Scientist: The starting design is a nanobody against a PadR family transcriptional regulator.

Target: MVREPIERLKEKVLKENLWLFILRLLRDGEVYAYELRRRIQEEFGFLAGKVTSYKVLYLLEKGGYVEAHKEGRRVYYKVTSKGLTQLDKAEKFLREVSESISKTSISKKKNKDNNDAC

Nanobody: QLQLVESGGGLVQAGGSMRLSCAASRNIRRYATGWHRQAPGKQRELVAKIHRLVDTYADSVKGRFTISRDNTKNTVYLQMNSLKVEDTAVYYCAARPISSTTPYWGQGTQVTVSS

Numbering each chain sequentially, how does it sit?

Colleague: All structures and binding outcomes here are computed, not measured. In the binder's CDR2, Leu53 rests against target Leu14, Phe21 and Phe44, with a backbone hydrogen bond to Phe44. His51 and Arg52 hydrogen-bond to the target's backbone, Val54 covers target Gly45 and Phe46, and Asp55 pairs with target Lys10. Arg29 in CDR1 pairs with target Glu43, and Ile98 in CDR3 touches target Glu42.

Scientist: The first round puts valine in place of Thr33, glycine in place of Arg52, leucine in place of Ile98 and proline in place of Thr101. Arg52 salt-bridges target Glu43; neither threonine has steady contacts. Better or worse?

Colleague: Better, by prediction, so this becomes the parent, the design we build on. Gly52 only grazes the target, while Leu98 meets target Gln41 and Glu42. Glycine may relieve crowding, but no change is isolated.

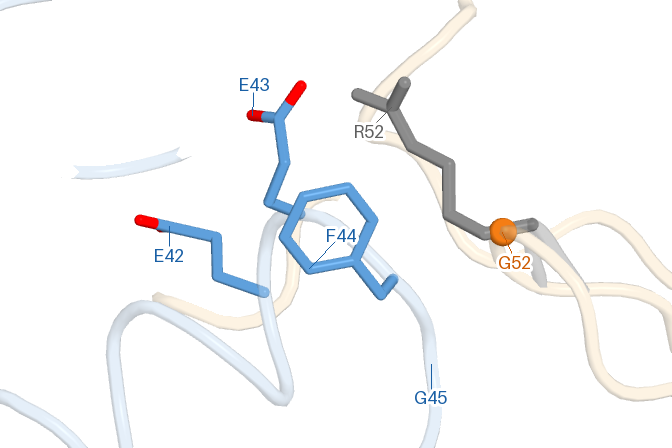
Glycine (orange) in place of Arg52 (gray), with target Glu42 through Gly45 in blue. Dashes in these pictures mark polar contacts in a single prediction; the text follows the consensus of the predictions, so the two can differ.

Scientist: Would isoleucine in place of Arg29 and glycine in place of Asp55 give a better binder? The originals pair with target Glu43 and Lys10, respectively.

Colleague: No, a far worse one is predicted, with no reliable placement. Losing the salt bridges probably matters.

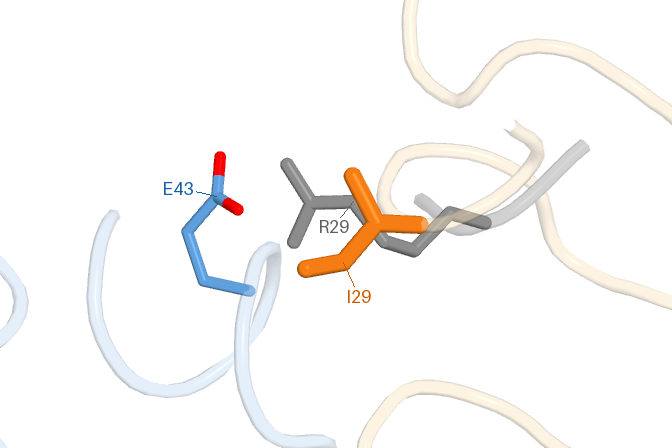
Isoleucine in place of Arg29, with target Glu43.

Scientist: What is expected from isoleucine in place of Ala32 and aspartate in place of Ser99, where neither original has steady contacts?

Colleague: Enhanced binding is expected, and both carry forward. Asp99 brushes target Glu42, Leu98 trades target Gln41 for Glu43, and Arg29 loses its bridge. These contacts don't explain the gain.

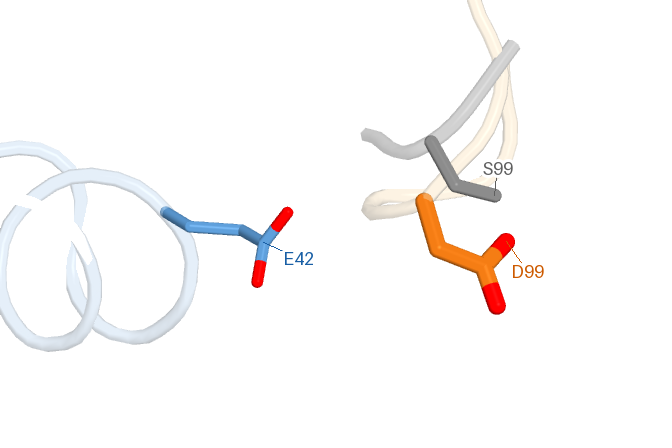
Aspartate in place of Ser99, overlaid on the new pose with target Glu42.

Scientist: Take threonine in place of His51, which bonds to target Gln41 and Glu42 backbone, and glutamate in place of Leu98, which touches target Glu43. Stronger or weaker?

Colleague: Much weaker as modelled, with no dependable pose. Threonine may not reach that backbone, and the acidic patch may repel glutamate.

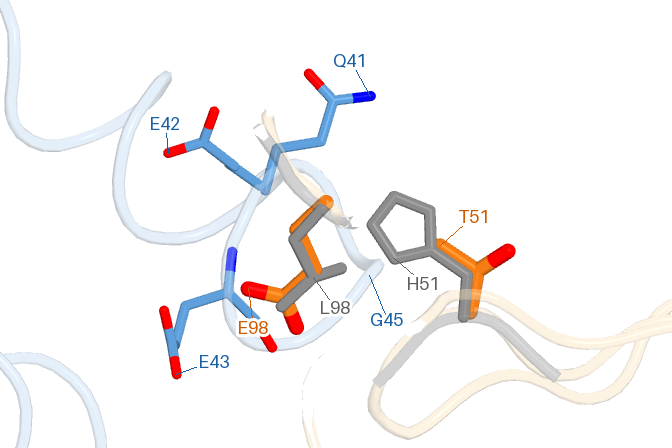
Threonine and glutamate replacing His51 and Leu98, overlaid near target Gln41 through Glu43.

Scientist: With aspartate in place of Leu53 and isoleucine in place of Leu98, would binding strengthen? Leu53 meets the target's hydrophobic patch, Leu98 its Glu43.

Colleague: No, it is predicted to weaken sharply, leaving the placement uncertain. Burying a charge among hydrophobic side chains is probably costly.

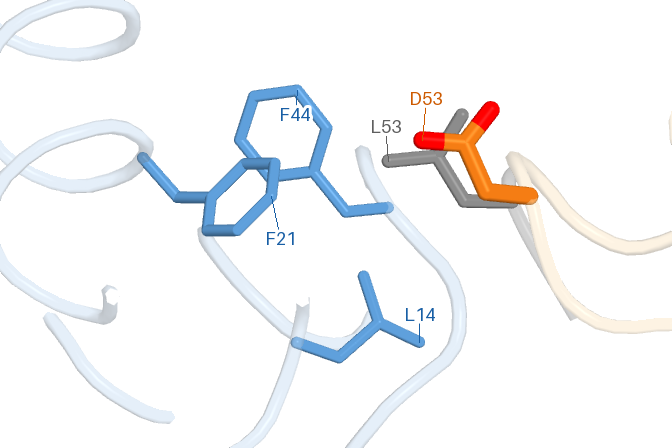
Aspartate in place of Leu53, overlaid near target Leu14, Phe21 and Phe44.

Scientist: Consider lysine in place of Arg30, asparagine in place of Gly52, and phenylalanine in place of both His51 and Leu98. Arg30 bridges target Glu43, which Leu98 touches and Gly52 grazes; His51 holds the neighbouring backbone. Better or worse?

Colleague: Far worse, by prediction. Lys30 bridges target Glu42, Asn52 bonds to that residue's backbone, and Phe98 reaches target Arg38. Phe51 makes contact but cannot supply histidine's hydrogen bonds, a plausible cost.

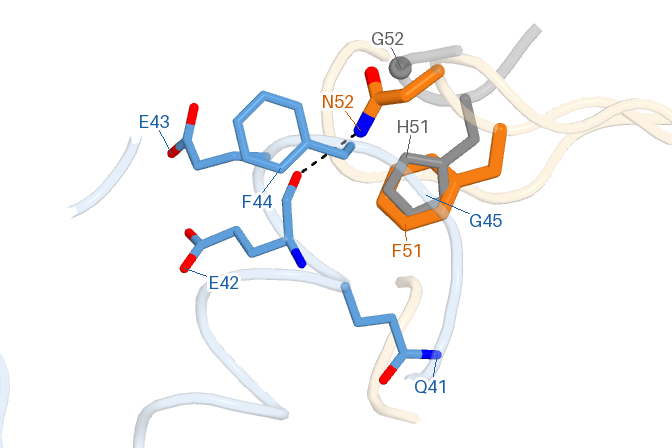
Phenylalanine and asparagine replacing His51 and Gly52, with target Gln41 through Gly45.

Scientist: Would aspartate in place of Thr56, arginine in place of Pro97, isoleucine in place of Leu98 and serine in place of Asp99 improve things? Only Leu98 and, faintly, Asp99 touch the target's glutamates.

Colleague: No, an equivalent binder is predicted, so the parent stays. Arg97 bridges target Glu42, Ile98 meets target Gln41, and Arg29 regains its bridge. Gains and losses may cancel.

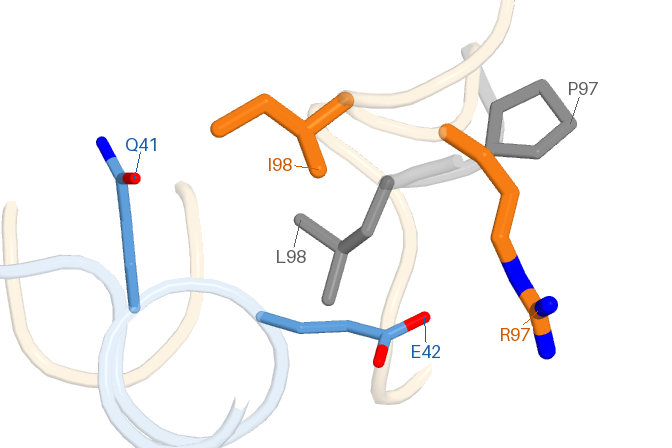
Isoleucine and arginine replacing Leu98 and Pro97, overlaid near target Gln41 and Glu42.

Scientist: What should tyrosine in place of His51 and leucine in place of both Val54 and Asp55 do? The originals contact the target's backbone, Phe46 and Lys10, respectively.

Colleague: They are expected to diminish binding greatly, and no convincing pose emerges. Added bulk and a lost charge pair could both contribute.

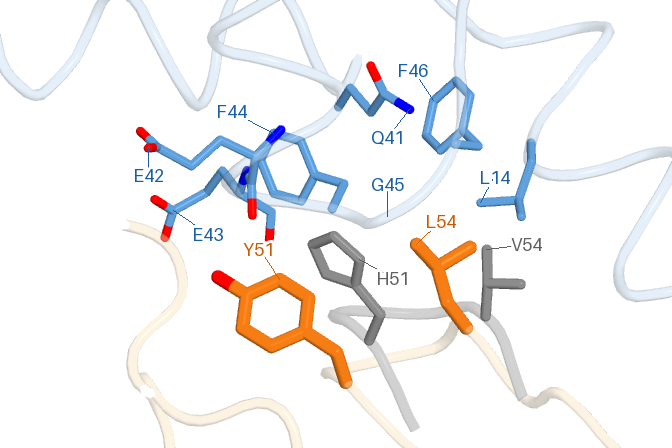
Tyrosine and leucine replacing His51 and Val54, overlaid near target Gln41 through Phe46.

Scientist: Now alanine in place of Gly52, tyrosine in place of Leu53, leucine in place of Val54 and glutamate in place of Asp99. The first three lie along target Phe44 through Phe46; Asp99 skims target Glu42. Stronger or weaker?

Colleague: Far weaker as computed, without a trustworthy placement. The enlarged CDR2 may no longer fit.

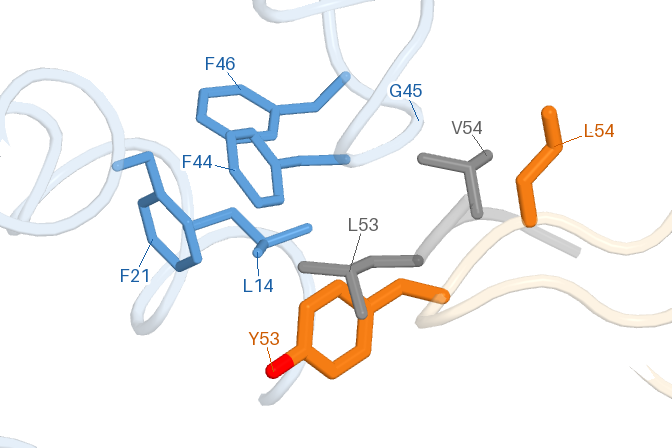
Tyrosine and leucine replacing Leu53 and Val54, with target Leu14, Phe21, Phe44 and Phe46.

Scientist: With tyrosine in place of both His51 and Leu53, and phenylalanine in place of Gly52, would binding strengthen? That stretch follows the target's backbone into its hydrophobic patch.

Colleague: No, predicted binding falls steeply, and the pose is unresolved. Three consecutive large rings probably crowd the site.

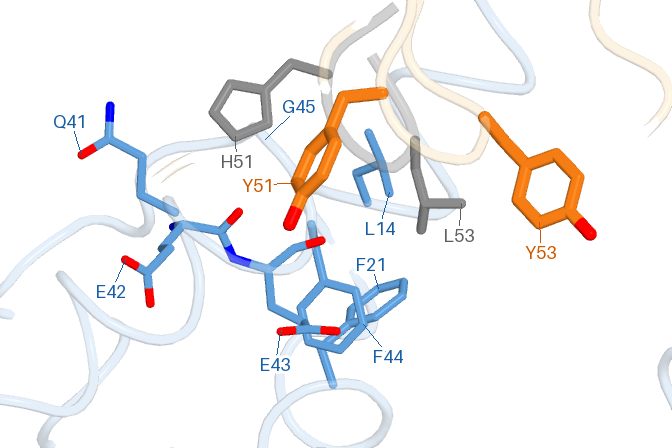
Tyrosines replacing His51 and Leu53, overlaid near target Leu14, Phe21 and Gln41 through Gly45.

Scientist: Does arginine in place of Pro97, with isoleucine in place of both Thr102 and Pro103, make it better or worse? None of the originals has steady contacts.

Colleague: Better, by prediction, making this the parent. Arg97 bridges target Glu42, which Arg30 now touches; Arg29 regains target Glu43, and Leu98 moves to target Gln41. Complementary charge probably helps, though Arg97 brought no net gain with different companions earlier.

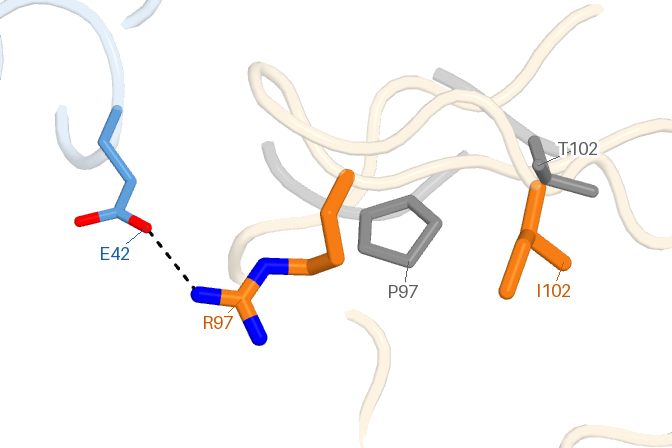
Arginine and isoleucine replacing Pro97 and Thr102, overlaid near target Glu42.

Scientist: Would glycine in place of Arg29, isoleucine in place of Leu53, tyrosine in place of Asp55 and valine in place of Leu98 beat that? The originals meet the target's Glu43, hydrophobic patch, Lys10 and Gln41, respectively.

Colleague: No, it is predicted to be far worse. Ile53 keeps leucine's contacts and Val98 touches target Glu42, but binder positions 29, 55 and 97 lose their salt bridges, the likely cost.

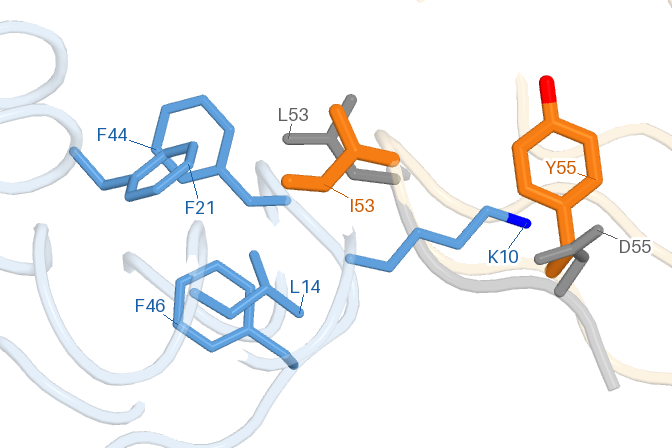
Isoleucine and tyrosine replacing Leu53 and Asp55, with target Lys10, Leu14 and Phe21.

Scientist: What is expected of lysine in place of Arg29, glutamine in place of Gly52 and serine in place of Leu53? Arg29 bridges target Glu43, Gly52 grazes it, and Leu53 covers target Leu14 and Phe21.

Colleague: Greatly diminished binding is expected, with no clear docking position. Serine is probably too small and polar for that patch.

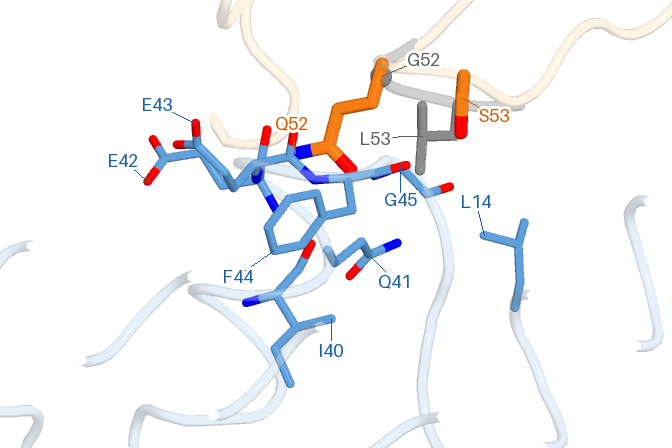
Serine and glutamine replacing Leu53 and Gly52, overlaid near target Leu14 and Ile40 through Gly45.

Scientist: Take asparagine in place of both Arg29 and His51, and histidine in place of Arg30. Both arginines bridge target Glu43; His51 bonds to the adjacent backbone. Stronger or weaker?

Colleague: Much weaker as modelled, with no credible pose. Removing positive charge opposite the glutamates plausibly hurts.

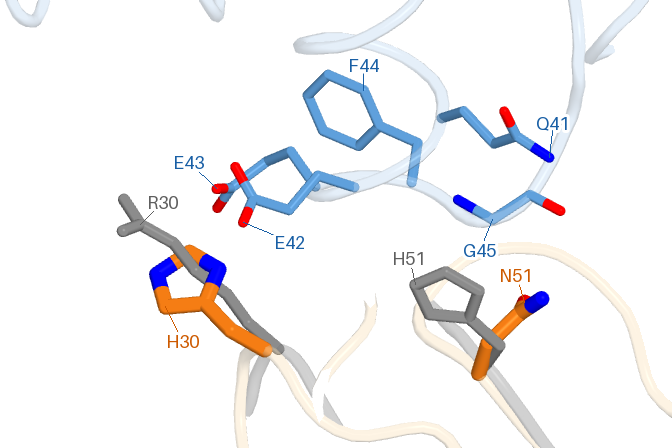
Asparagine and histidine replacing His51 and Arg30, overlaid near target Gln41 through Gly45.

Scientist: With isoleucine in place of Leu98, which touches target Gln41, and threonine in place of Ile102, which lacks steady contacts, would binding strengthen?

Colleague: No, it is predicted to weaken. Ile98 still touches target Gln41 and Thr102 gains no partner, so the contacts offer no explanation.

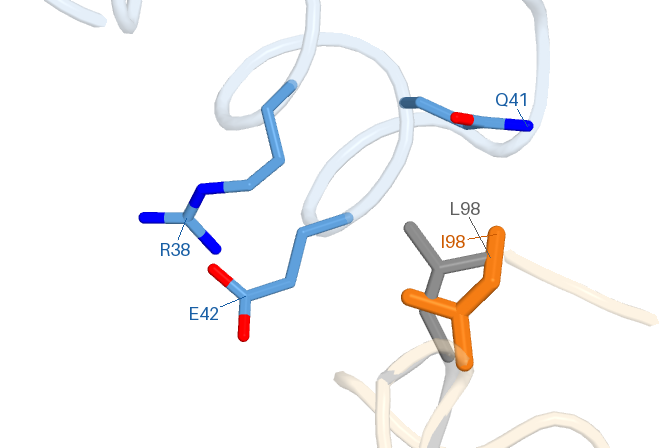
Isoleucine in place of Leu98, with target Arg38, Gln41 and Glu42.

Scientist: Consider glycine in place of Leu53, threonine in place of Asp55, valine in place of Leu98 and serine in place of Asp99. The leucines meet the target's hydrophobic patch and Gln41; the aspartates bridge its Lys10 and Arg38. Better or worse?

Colleague: Far worse as computed, and it cannot be placed reliably. Shedding both packing and charge pairs probably leaves too little grip.

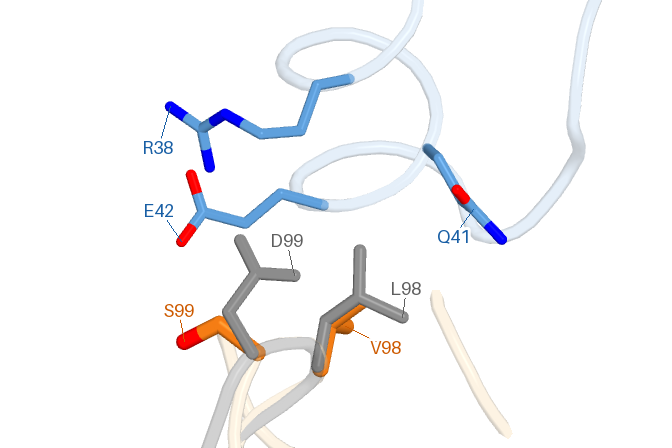
Serine and valine replacing Asp99 and Leu98, overlaid near target Arg38, Gln41 and Glu42.

Scientist: Would glutamate in place of Asp55 and glycine in place of Leu98 give a better binder? The originals contact target Lys10 and Gln41.

Colleague: No, a far worse one is predicted. Glu55 keeps the bridge, but Gly98 loses contact and Asp99 sits near the like-charged target Glu42. Leucine may help position CDR3, though glutamate could also cost something.

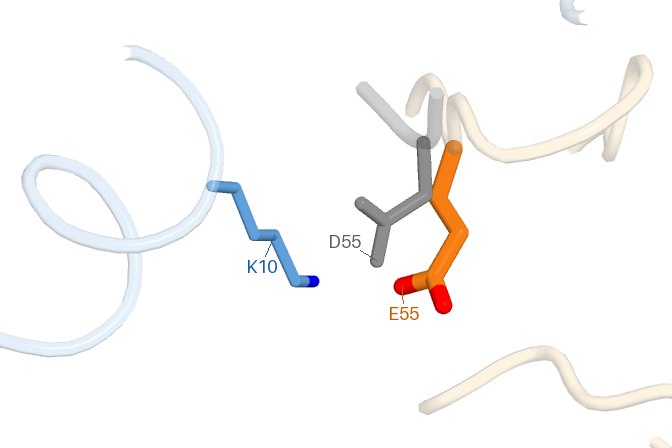
Glutamate in place of Asp55, with target Lys10.

Scientist: What should isoleucine in place of Leu98 and serine in place of Asp99 do? Leu98 touches target Gln41, and Asp99 bridges target Arg38.

Colleague: They are expected to diminish binding. Ile98 keeps its contact, but Ser99 merely brushes target Glu42. The lost bridge may matter, though isoleucine may share the blame.

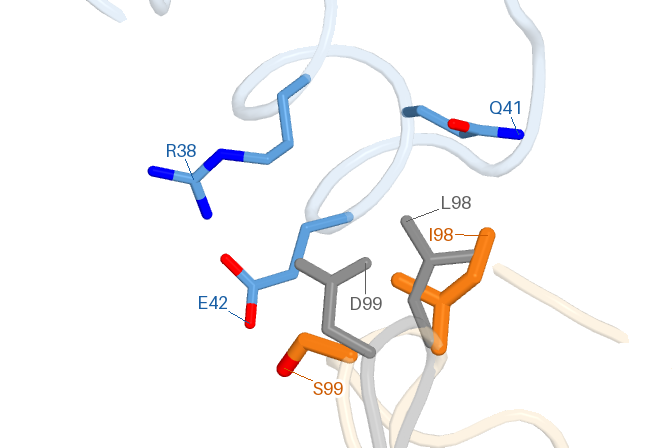
Isoleucine and serine replacing Leu98 and Asp99, with target Arg38, Gln41 and Glu42.

Scientist: Which design is best overall?

Colleague: The one combining rounds one, three and eleven: QLQLVESGGGLVQAGGSMRLSCAASRNIRRYIVGWHRQAPGKQRELVAKIHGLVDTYADSVKGRFTISRDNTKNTVYLQMNSLKVEDTAVYYCAARRLDSPIIYWGQGTQVTVSS

It is predicted to bind far better than the start, with moderate confidence in its interface.

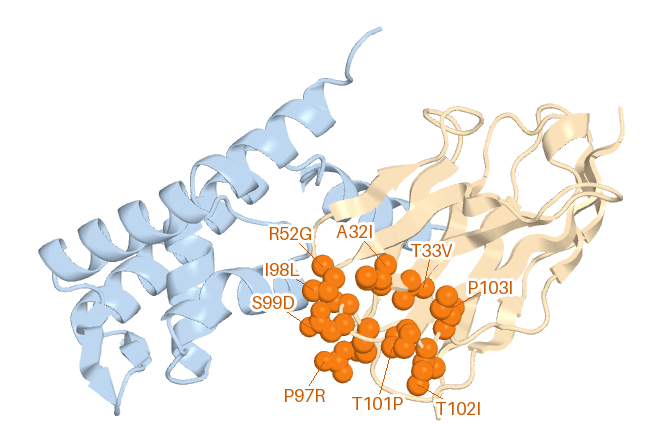
The final complex, target pale blue and binder pale orange, with changed side chains as orange spheres.

Scientist: What does this target want?

Colleague: The predictions favor a CDR2 with hydrogen-bonding His51, small Gly52, and aliphatic Leu53 and Val54 against target Leu14, Phe21 and Phe46. Around it they favor matched charges: binder Arg29, Arg30 and Arg97 facing target Glu42 and Glu43, and binder Asp55 and Asp99 facing target Lys10 and Arg38. Leu98 supplies packing against target Gln41. They disfavor bulky rings in CDR2, polar residues at binder position 53, trimming Leu98 and stripping several salt bridges. Since changes always come in groups, each individual preference remains an inference.